# Editing a minibinder against a Phocaeicola BRO-N domain-containing protein

The starting design was a 93-residue minibinder that rested its first and third helices against a BRO-N domain-containing protein from Phocaeicola.

Starting design: SEITEEDLKLTEQIYNKYLRGYLRKGRKLAKESKYAEDAEKFLAEIGKIAREARREAKGVPKDEKAIILLEKYQELAEAYQKFMRKVRRKRRQ

Target, possibly one domain of the full protein: MTNIFLHTTSIIPLFQKICRIKEPLFCAKDVATALGYSDTADAIQRHCKSGKKVFCPHGNGMDGTNMVYIPEKDVYRLIMRSNLPNAEQFQDWVCDEVLPSIRKHGGYLTPDKIEEVLSNPDTIIRLAMQLKNEP

Modelled complex:
């Protein structure tokens, strides 16, 4: 029964703990594939800046695959360069609404946060003051 | 947050598993004339990585040792993948 933990242990959680990575990591190839990049390796090389290569074994054998894992900021970099309609919708939302709101008002409210704000009178007063000062 | 003694032991076990496994695979293929030259180069590279791991990990805190062993684990795997690509190419001729 020696080494049973070694046979069943995923390498990614151990890698994150030892390297003190506090943020979630995403498989870059899976993200690039979902975003419609035809050459995922090229897209990852061109657009991702914080990728970490990890050898991921197949089960208990000696074989495996090198996978590049990326933080959330690199996921956004891939999204911003994708031509898929869903990615373009995200790009438009960020550029048309999120960033302009941050520039004008110092923040952006998601639908869930808007509902919370509307249920709090003091917050409504602050929001009304921001709207009054908009050009 | 902090690396435990158990985390270091697990890291050592993973590193040693793949070091031993790759040495075994290389020695097996070195006995076949078709692969022998590539296998000997692979075994030399694995040996170099293992010596570097021992040298770099000597006298360092467990956090640094765990990082070193993960880096060397990655280097072992890369050497193995390079070697196995050559083996697979020769099998297909």
């Amino acid at each position: 029964m020696t080494n049973i933990f070694l046979h069943t242990t995923s390498i990614i959680p151990l890698f994150q703990k030892i390297c003190r990575i506090k943020e979630p990591l995403f498989c870059a190839k899976d993200v690039a594939t979902a975003l419609g990049y035809s050459d995922t390796a090229d897209a990852i090389q061109r657009h991702c800046k914080s990728g970490k290569k990890v050898f991921c074994p197949h089960g208990n054998g000696m074989d495996g695959t090198n996978m590049v894992y990326i933080p959330e900021k690199d996921v956004y970099r891939l999204i911003m360069r994708s031509n898929l309609p869903n990615a373009e919708q995200f790009q438009d939302w960020v550029c048309d609404e999120v960033l302009p709101s941050i520039r004008k008002h110092g923040g952006y409210l998601t639908p869930d946060k808007i509902e919370e704000v509307l249920s709090n009178p003091d917050t409504i007063i602050r929001l009304a003051m921001q709207l009054k000062n908009e050009p | 947050s902090e690396i435990t003694e158990e985390d270091l032991k697990l890291t050592e076990q993973i590193y040693n598993k793949y070091l031993r496994g790759y040495l075994r695979k290389g020695r097996k293929l070195a006995k076949e004339s078709k692969y022998a030259e590539d296998a000997e180069k692979f075994l030399a590279e694995i040996g170099k990585i293992a010596r570097e791991a021992r040298r770099e990990a000597k006298g360092v805190p467990k956090d640094e040792k765990a990082i070193i062993l993960l880096e060397k684990y990655q280097e072992l795997a890369e050497a193995y993948q390079k070697f196995m690509r050559k083996v697979r190419r020769k099998r297909r001729q």

At one end of the interface, binder residues I3, L10, T11, A66 and L70 covered a helical patch that included target L14, F15 and I18. Salt bridges flanked it, from binder D7 to target K17 and from binder D63 to target R20. Further along, the binder's third helix crossed the strand carrying target F55, while binder K17, Y18, Y22 and Y80 gathered around the loop bearing target M62. All structures and binding outcomes here were computed, not measured. Below, residues belong to the binder unless marked as the target's.

1. Q13E/K17G was a better predicted binder than the starting design and became the parent. Both edits lay in helix 1. K17 had rested against target M62, whereas glycine only grazed target G61, and E13 made a marginal contact with target F5. Y18 gained packing on target F55, although Q74 lost its hydrogen bond to target N66. Removing the long lysine may have let the target loop settle around Y18, but neither edit was tested alone.

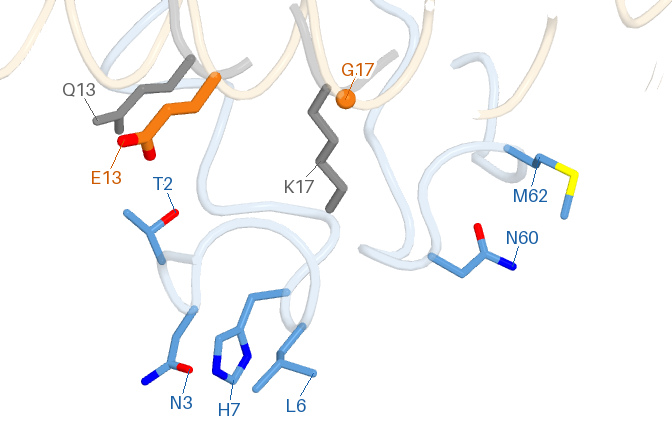
K17G and Q13E near target N3, L6, N60 and M62, with old side chains gray, new ones orange and target residues blue. In every panel, a dashed line is a polar contact in that particular model; the text follows the consensus of the predictions, so the two can differ.

2. Y18A/G21V/A77G gave a far poorer predicted binder, with no reliable placement on the target. In the parent, Y18 lay against target F5, F55, P57, G61 and M62 and hydrogen-bonded to the nearby backbone. Alanine could replace little of that, a plausible cause, though the edits also added bulk beside target G61 and M62 and removed a methyl group from against target F55.

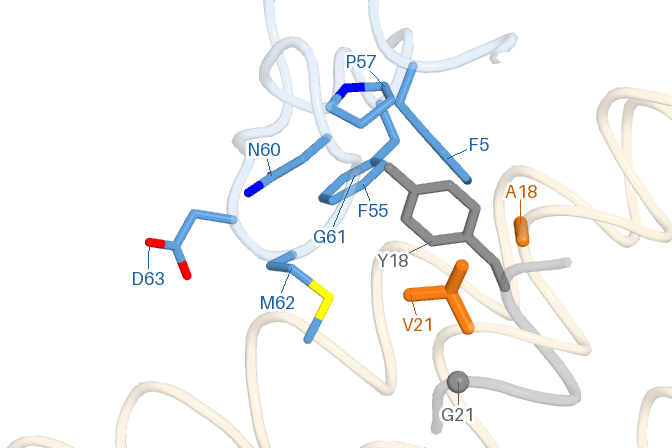
Y18A and G21V with target F5, F55, P57 and M62.

3. D7E/K25E/L70Y made a poorer predicted binder than the parent. E7 kept the salt bridge to target K17, and E25 still leaned on target M62. In helix 3, tyrosine retained leucine's contacts with target F15 and I18 and reached target C19 and V54. However, I3 left target I18 and binder D63 lost its salt bridge, suggesting that accommodating the larger ring shifted the binder.

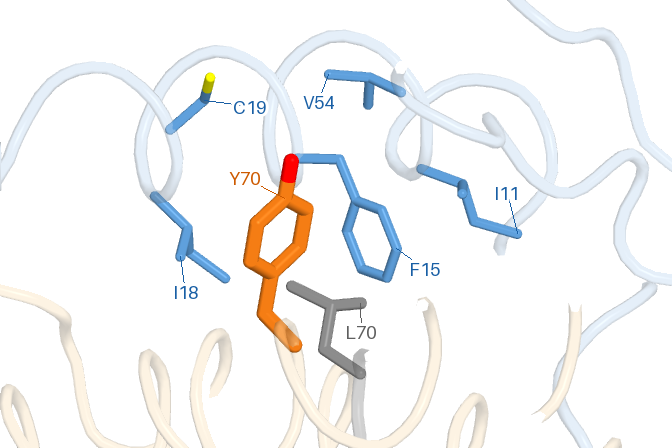
L70Y among target F15, I18, C19 and V54.

4. E13Q/L70M/A77G was also a poorer predicted binder. The flexible methionine added target I11 and L14 to the contacts leucine had made, while G77 scarcely reached target F55 and Q13 only brushed target I4. I3, D7 and T11 each lost packing against the target helix. Those losses may have outweighed the gains, which included a salt bridge from R88 to target D63.

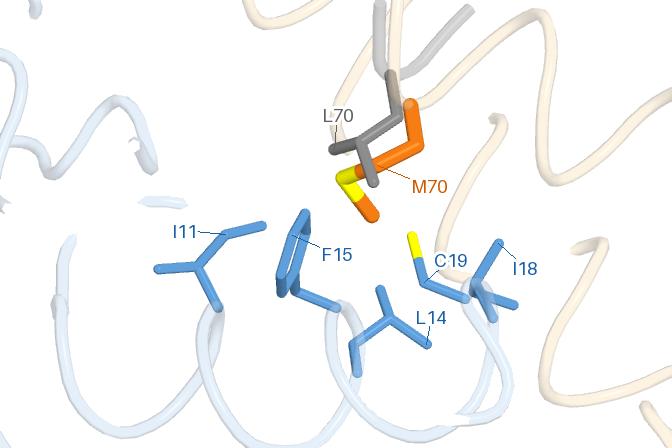
L70M beside target I11, L14, F15 and I18.

5. With G17K/A77G, the candidate was a poorer predicted binder. The restored lysine lay against target M62 again, and glycine gave up most of alanine's contact with target F55. Y18 lost its packing on that ring and its hydrogen bonds to the backbone of target H58 and G59. This fitted the idea that lysine at 17 disturbed its neighbor, though A77G could have contributed.

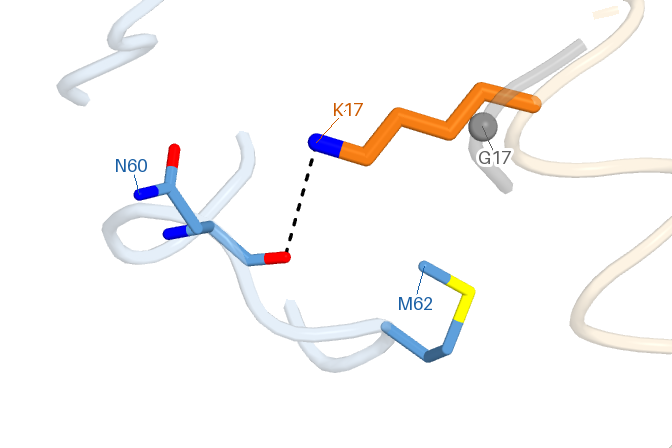
G17K next to target N60 and M62.

6. I14F/Y18H/L70V produced a much poorer predicted binder, and no dependable pose emerged. The edits enlarged the residue touching target F5, put a smaller, more polar ring where Y18 had met target P57 and M62, and shortened the side chain covering target F15 and I18. Both ends of the interface changed together, so the cause could not be localized.

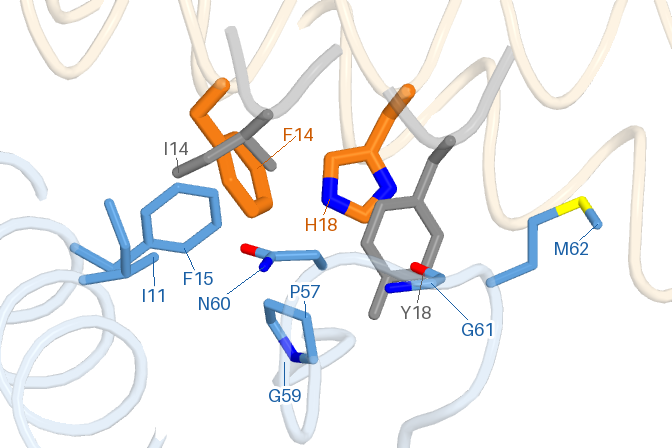
Y18H and I14F with target I11, F15, P57 and M62.

7. D7E/Y73W came out a poorer predicted binder. Glutamate preserved aspartate's contacts with target L14 and K17. In helix 3, tryptophan still met target I11 and F55 and extended to target P57, but lost tyrosine's hydrogen bond to the backbone of target F55. Y18 also lost contact with target P57, so the larger ring may have competed with it for space.

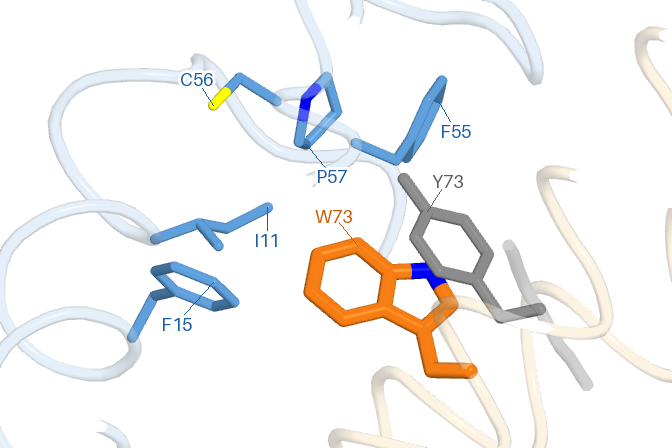
Y73W beside target I11, F55 and P57.

8. D7A/A77V was a far poorer predicted binder that could not be placed with confidence. Alanine removed the charge that had paired with target K17. Valine introduced a branched side chain, less suited to a helix, where alanine had already touched target F55. Either the missing salt bridge or crowding against the strand could have been responsible.

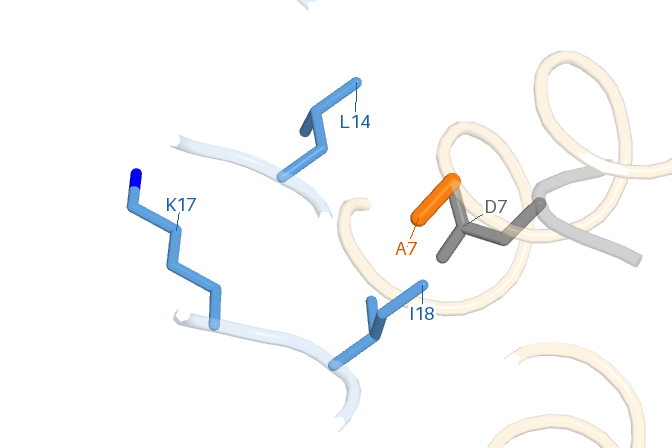
D7A with target L14, K17 and I18.

9. G21P/L70D likewise yielded a far poorer predicted binder with no trustworthy pose. Aspartate put a charge where leucine had covered the nonpolar target F15 and I18, and burying an unpaired charge is usually costly. Proline, which cannot donate a backbone hydrogen bond, may also have distorted helix 1 near target G61 and M62.

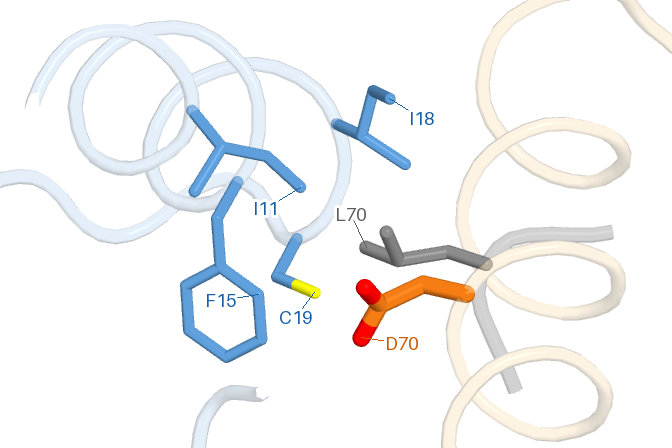
L70D laid onto the parent's pose, with target I11, F15, I18 and C19.

10. E13L/Y22F/D63S made a much poorer predicted binder. L13 only skimmed target N3. F22 stayed against target M62 but lacked the hydroxyl to bond to its backbone, and S63 could not maintain the salt bridge to target R20. Y18 also lost hydrogen bonds to the backbone of target H58 and G59. Losing polar links at both ends may have loosened the fit, though no single edit could be blamed.

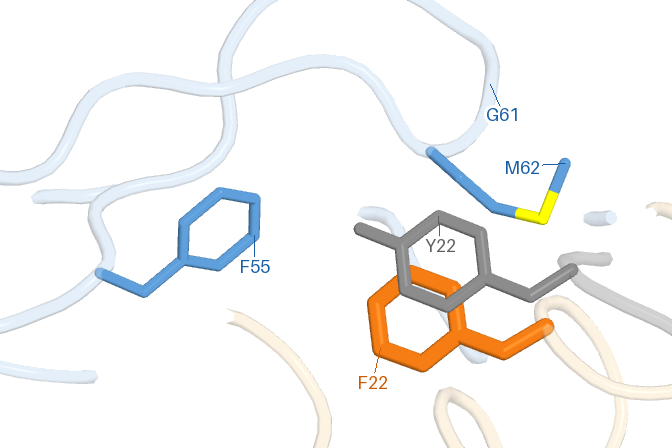
Y22F near target F55, G61 and M62.

11. Y22F/A77G/E78D was a far better predicted binder and became the new parent. Whereas Y22 had engaged target M62, F22 lay against target F55, and K25 now hydrogen-bonded to the backbone of target G61 and M62. G77 touched target F55 only lightly, perhaps leaving room for the new ring contact. E78 had lacked a steady partner, but the shorter aspartate formed a salt bridge with target K53 and a hydrogen bond with target N66. Y22F and A77G had each appeared in poorer candidates, so the gain may have come from E78D or from the combination.

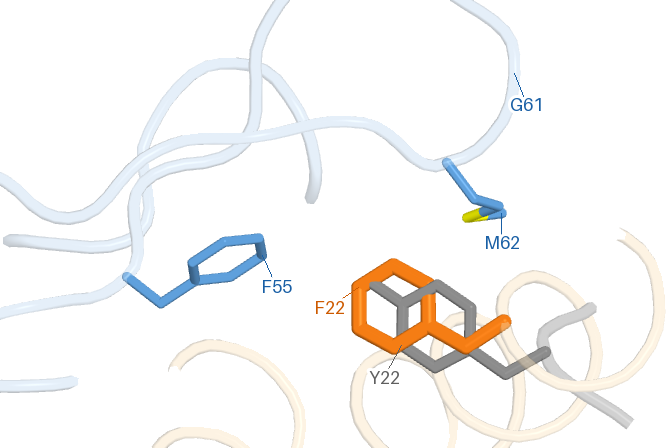
Y22F shown with target F55, G61 and M62.

12. E13D/K25R was about as good a predicted binder as the parent, which was retained. Position 13 went from having no steady contact to grazing target I4. Arginine kept lysine's hydrogen bond to the backbone of target M62, though not the one to target G61. Both edits preserved charge, and another long hydrogen-bond donor apparently served at 25.

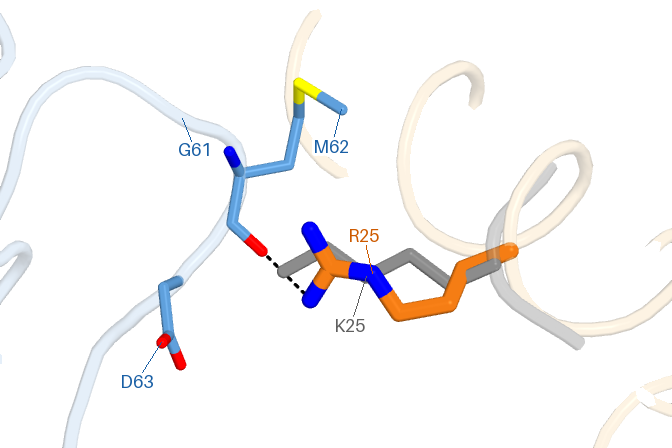
K25R beside target G61, M62 and D63.

13. F22H/K25S resulted in a poorer predicted binder. The more polar histidine lost phenylalanine's packing on target F55 and hardly reached target M62. Serine, much shorter than lysine, made no steady contact with the loop, and Y18 lost its hydrogen bond to the backbone of target D63. Together the edits seemed to loosen helix 1's hold on this region.

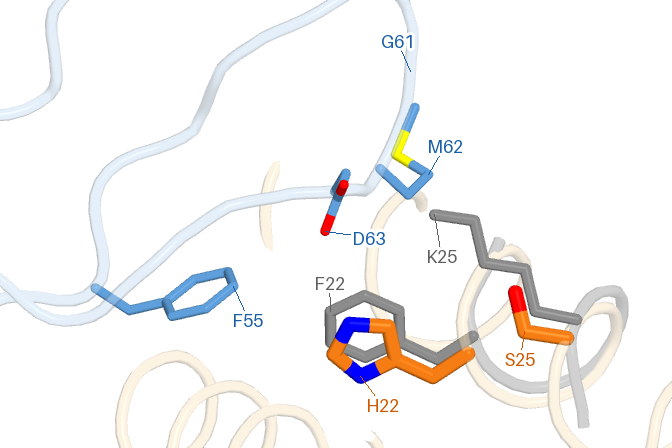
K25S and F22H with target F55, G61, M62 and D63.

14. With K9A/Y18V/G21I, the candidate was a far poorer predicted binder. Position 9 had no steady contact before or after. Valine gave up Y18's packing on target F55, P57 and M62 and its backbone hydrogen bond, merely brushing target I4. I21 packed against that same residue, and K25 lost its bond to target G61. As in the other candidates that replaced Y18, losing the tyrosine was a likely contributor.

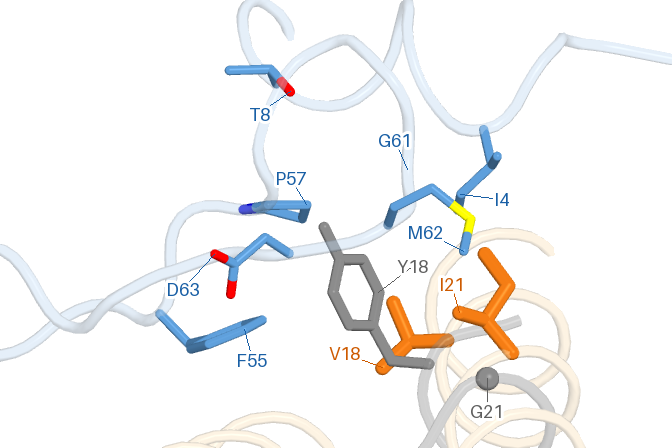
Y18V and G21I with target I4, F55, P57 and M62.

15. L10F/Y80F gave a poorer predicted binder. F10 kept leucine's contact with target L14 and added target F5. F80 remained against target F55 and D63 but, without a hydroxyl, lost the hydrogen bond to the latter. K25's bonds to the loop backbone also disappeared, suggesting that extra nonpolar contact did not make up for the lost polar ones.

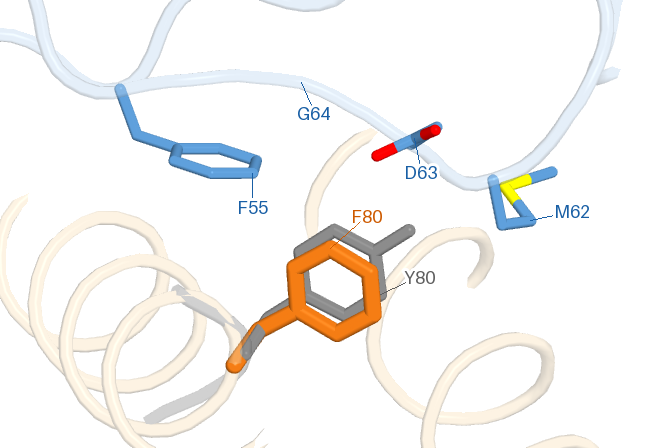
Y80F near target F55, M62, D63 and G64.

16. L10M/G77L was a much poorer predicted binder, with no convincing pose. Methionine was a fairly conservative replacement for the leucine touching target L14. Leucine at 77, by contrast, added considerable bulk close to target F55 and N66. Crowding there seemed the likelier cause and agreed with the earlier valine candidate, although neither substitution was isolated.

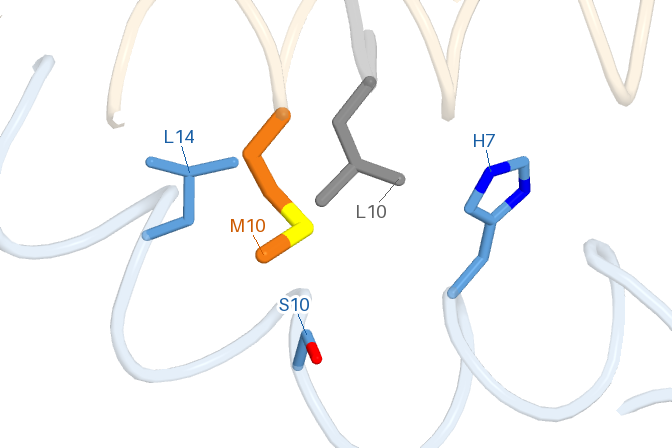
L10M beside target H7, S10 and L14.

17. G17K/F22Y, which restored two starting residues, made a poorer predicted binder. Both side chains returned to target M62, with Y22 bonding to its backbone. Neither Y18 nor residue 22 now packed on target F55, and Y18 and K25 lost backbone hydrogen bonds to target D63 and G61, respectively. In this parent, aromatic packing around target F55 appeared more useful than extra contact with target M62.

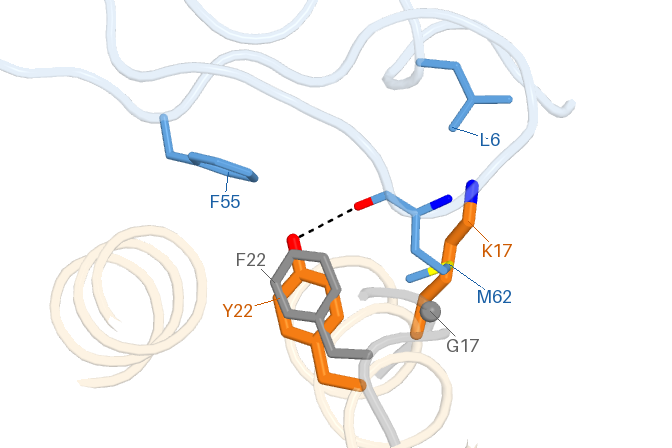
F22Y and G17K with target L6, F55 and M62.

The best design overall was candidate 11, a far better predicted binder than the start, with a confidently modelled interface. It carried Q13E/K17G/Y22F/A77G/E78D.

Final design: SEITEEDLKLTEEIYNGYLRGFLRKGRKLAKESKYAEDAEKFLAEIGKIAREARREAKGVPKDEKAIILLEKYQELGDAYQKFMRKVRRKRRQ

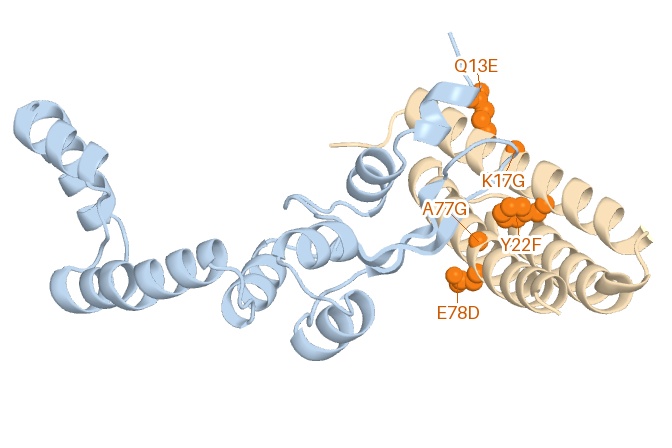
The final complex, with the target pale blue, the binder pale orange and side chains that differ from the start as orange spheres.

Because every candidate combined edits, the preferences at single positions were inferences. Around target F55, the predictions favored an aromatic cluster of Y18, F22, Y73 and Y80, with the tyrosines also supplying hydrogen bonds. They favored glycine at 17 and 21 beside the target loop, and a very small residue at 77, where glycine did well alongside F22 and D78. Leucine at 70 suited the nonpolar patch of target F15 and I18. At the rim, the favored arrangement paired acidic binder residues 7, 63 and 78 with target K17, R20 and K53, and offered the loop backbone lysine or arginine at 25.

The predictions disfavored candidates that replaced Y18 or L70, put valine or leucine at 77, restored lysine at 17, removed the hydroxyl at 73 or 80, or neutralized binder D7 or D63. Larger side chains at 10, 70 and 73 reached more of the target, but each came with lost contacts elsewhere and a poorer predicted binder.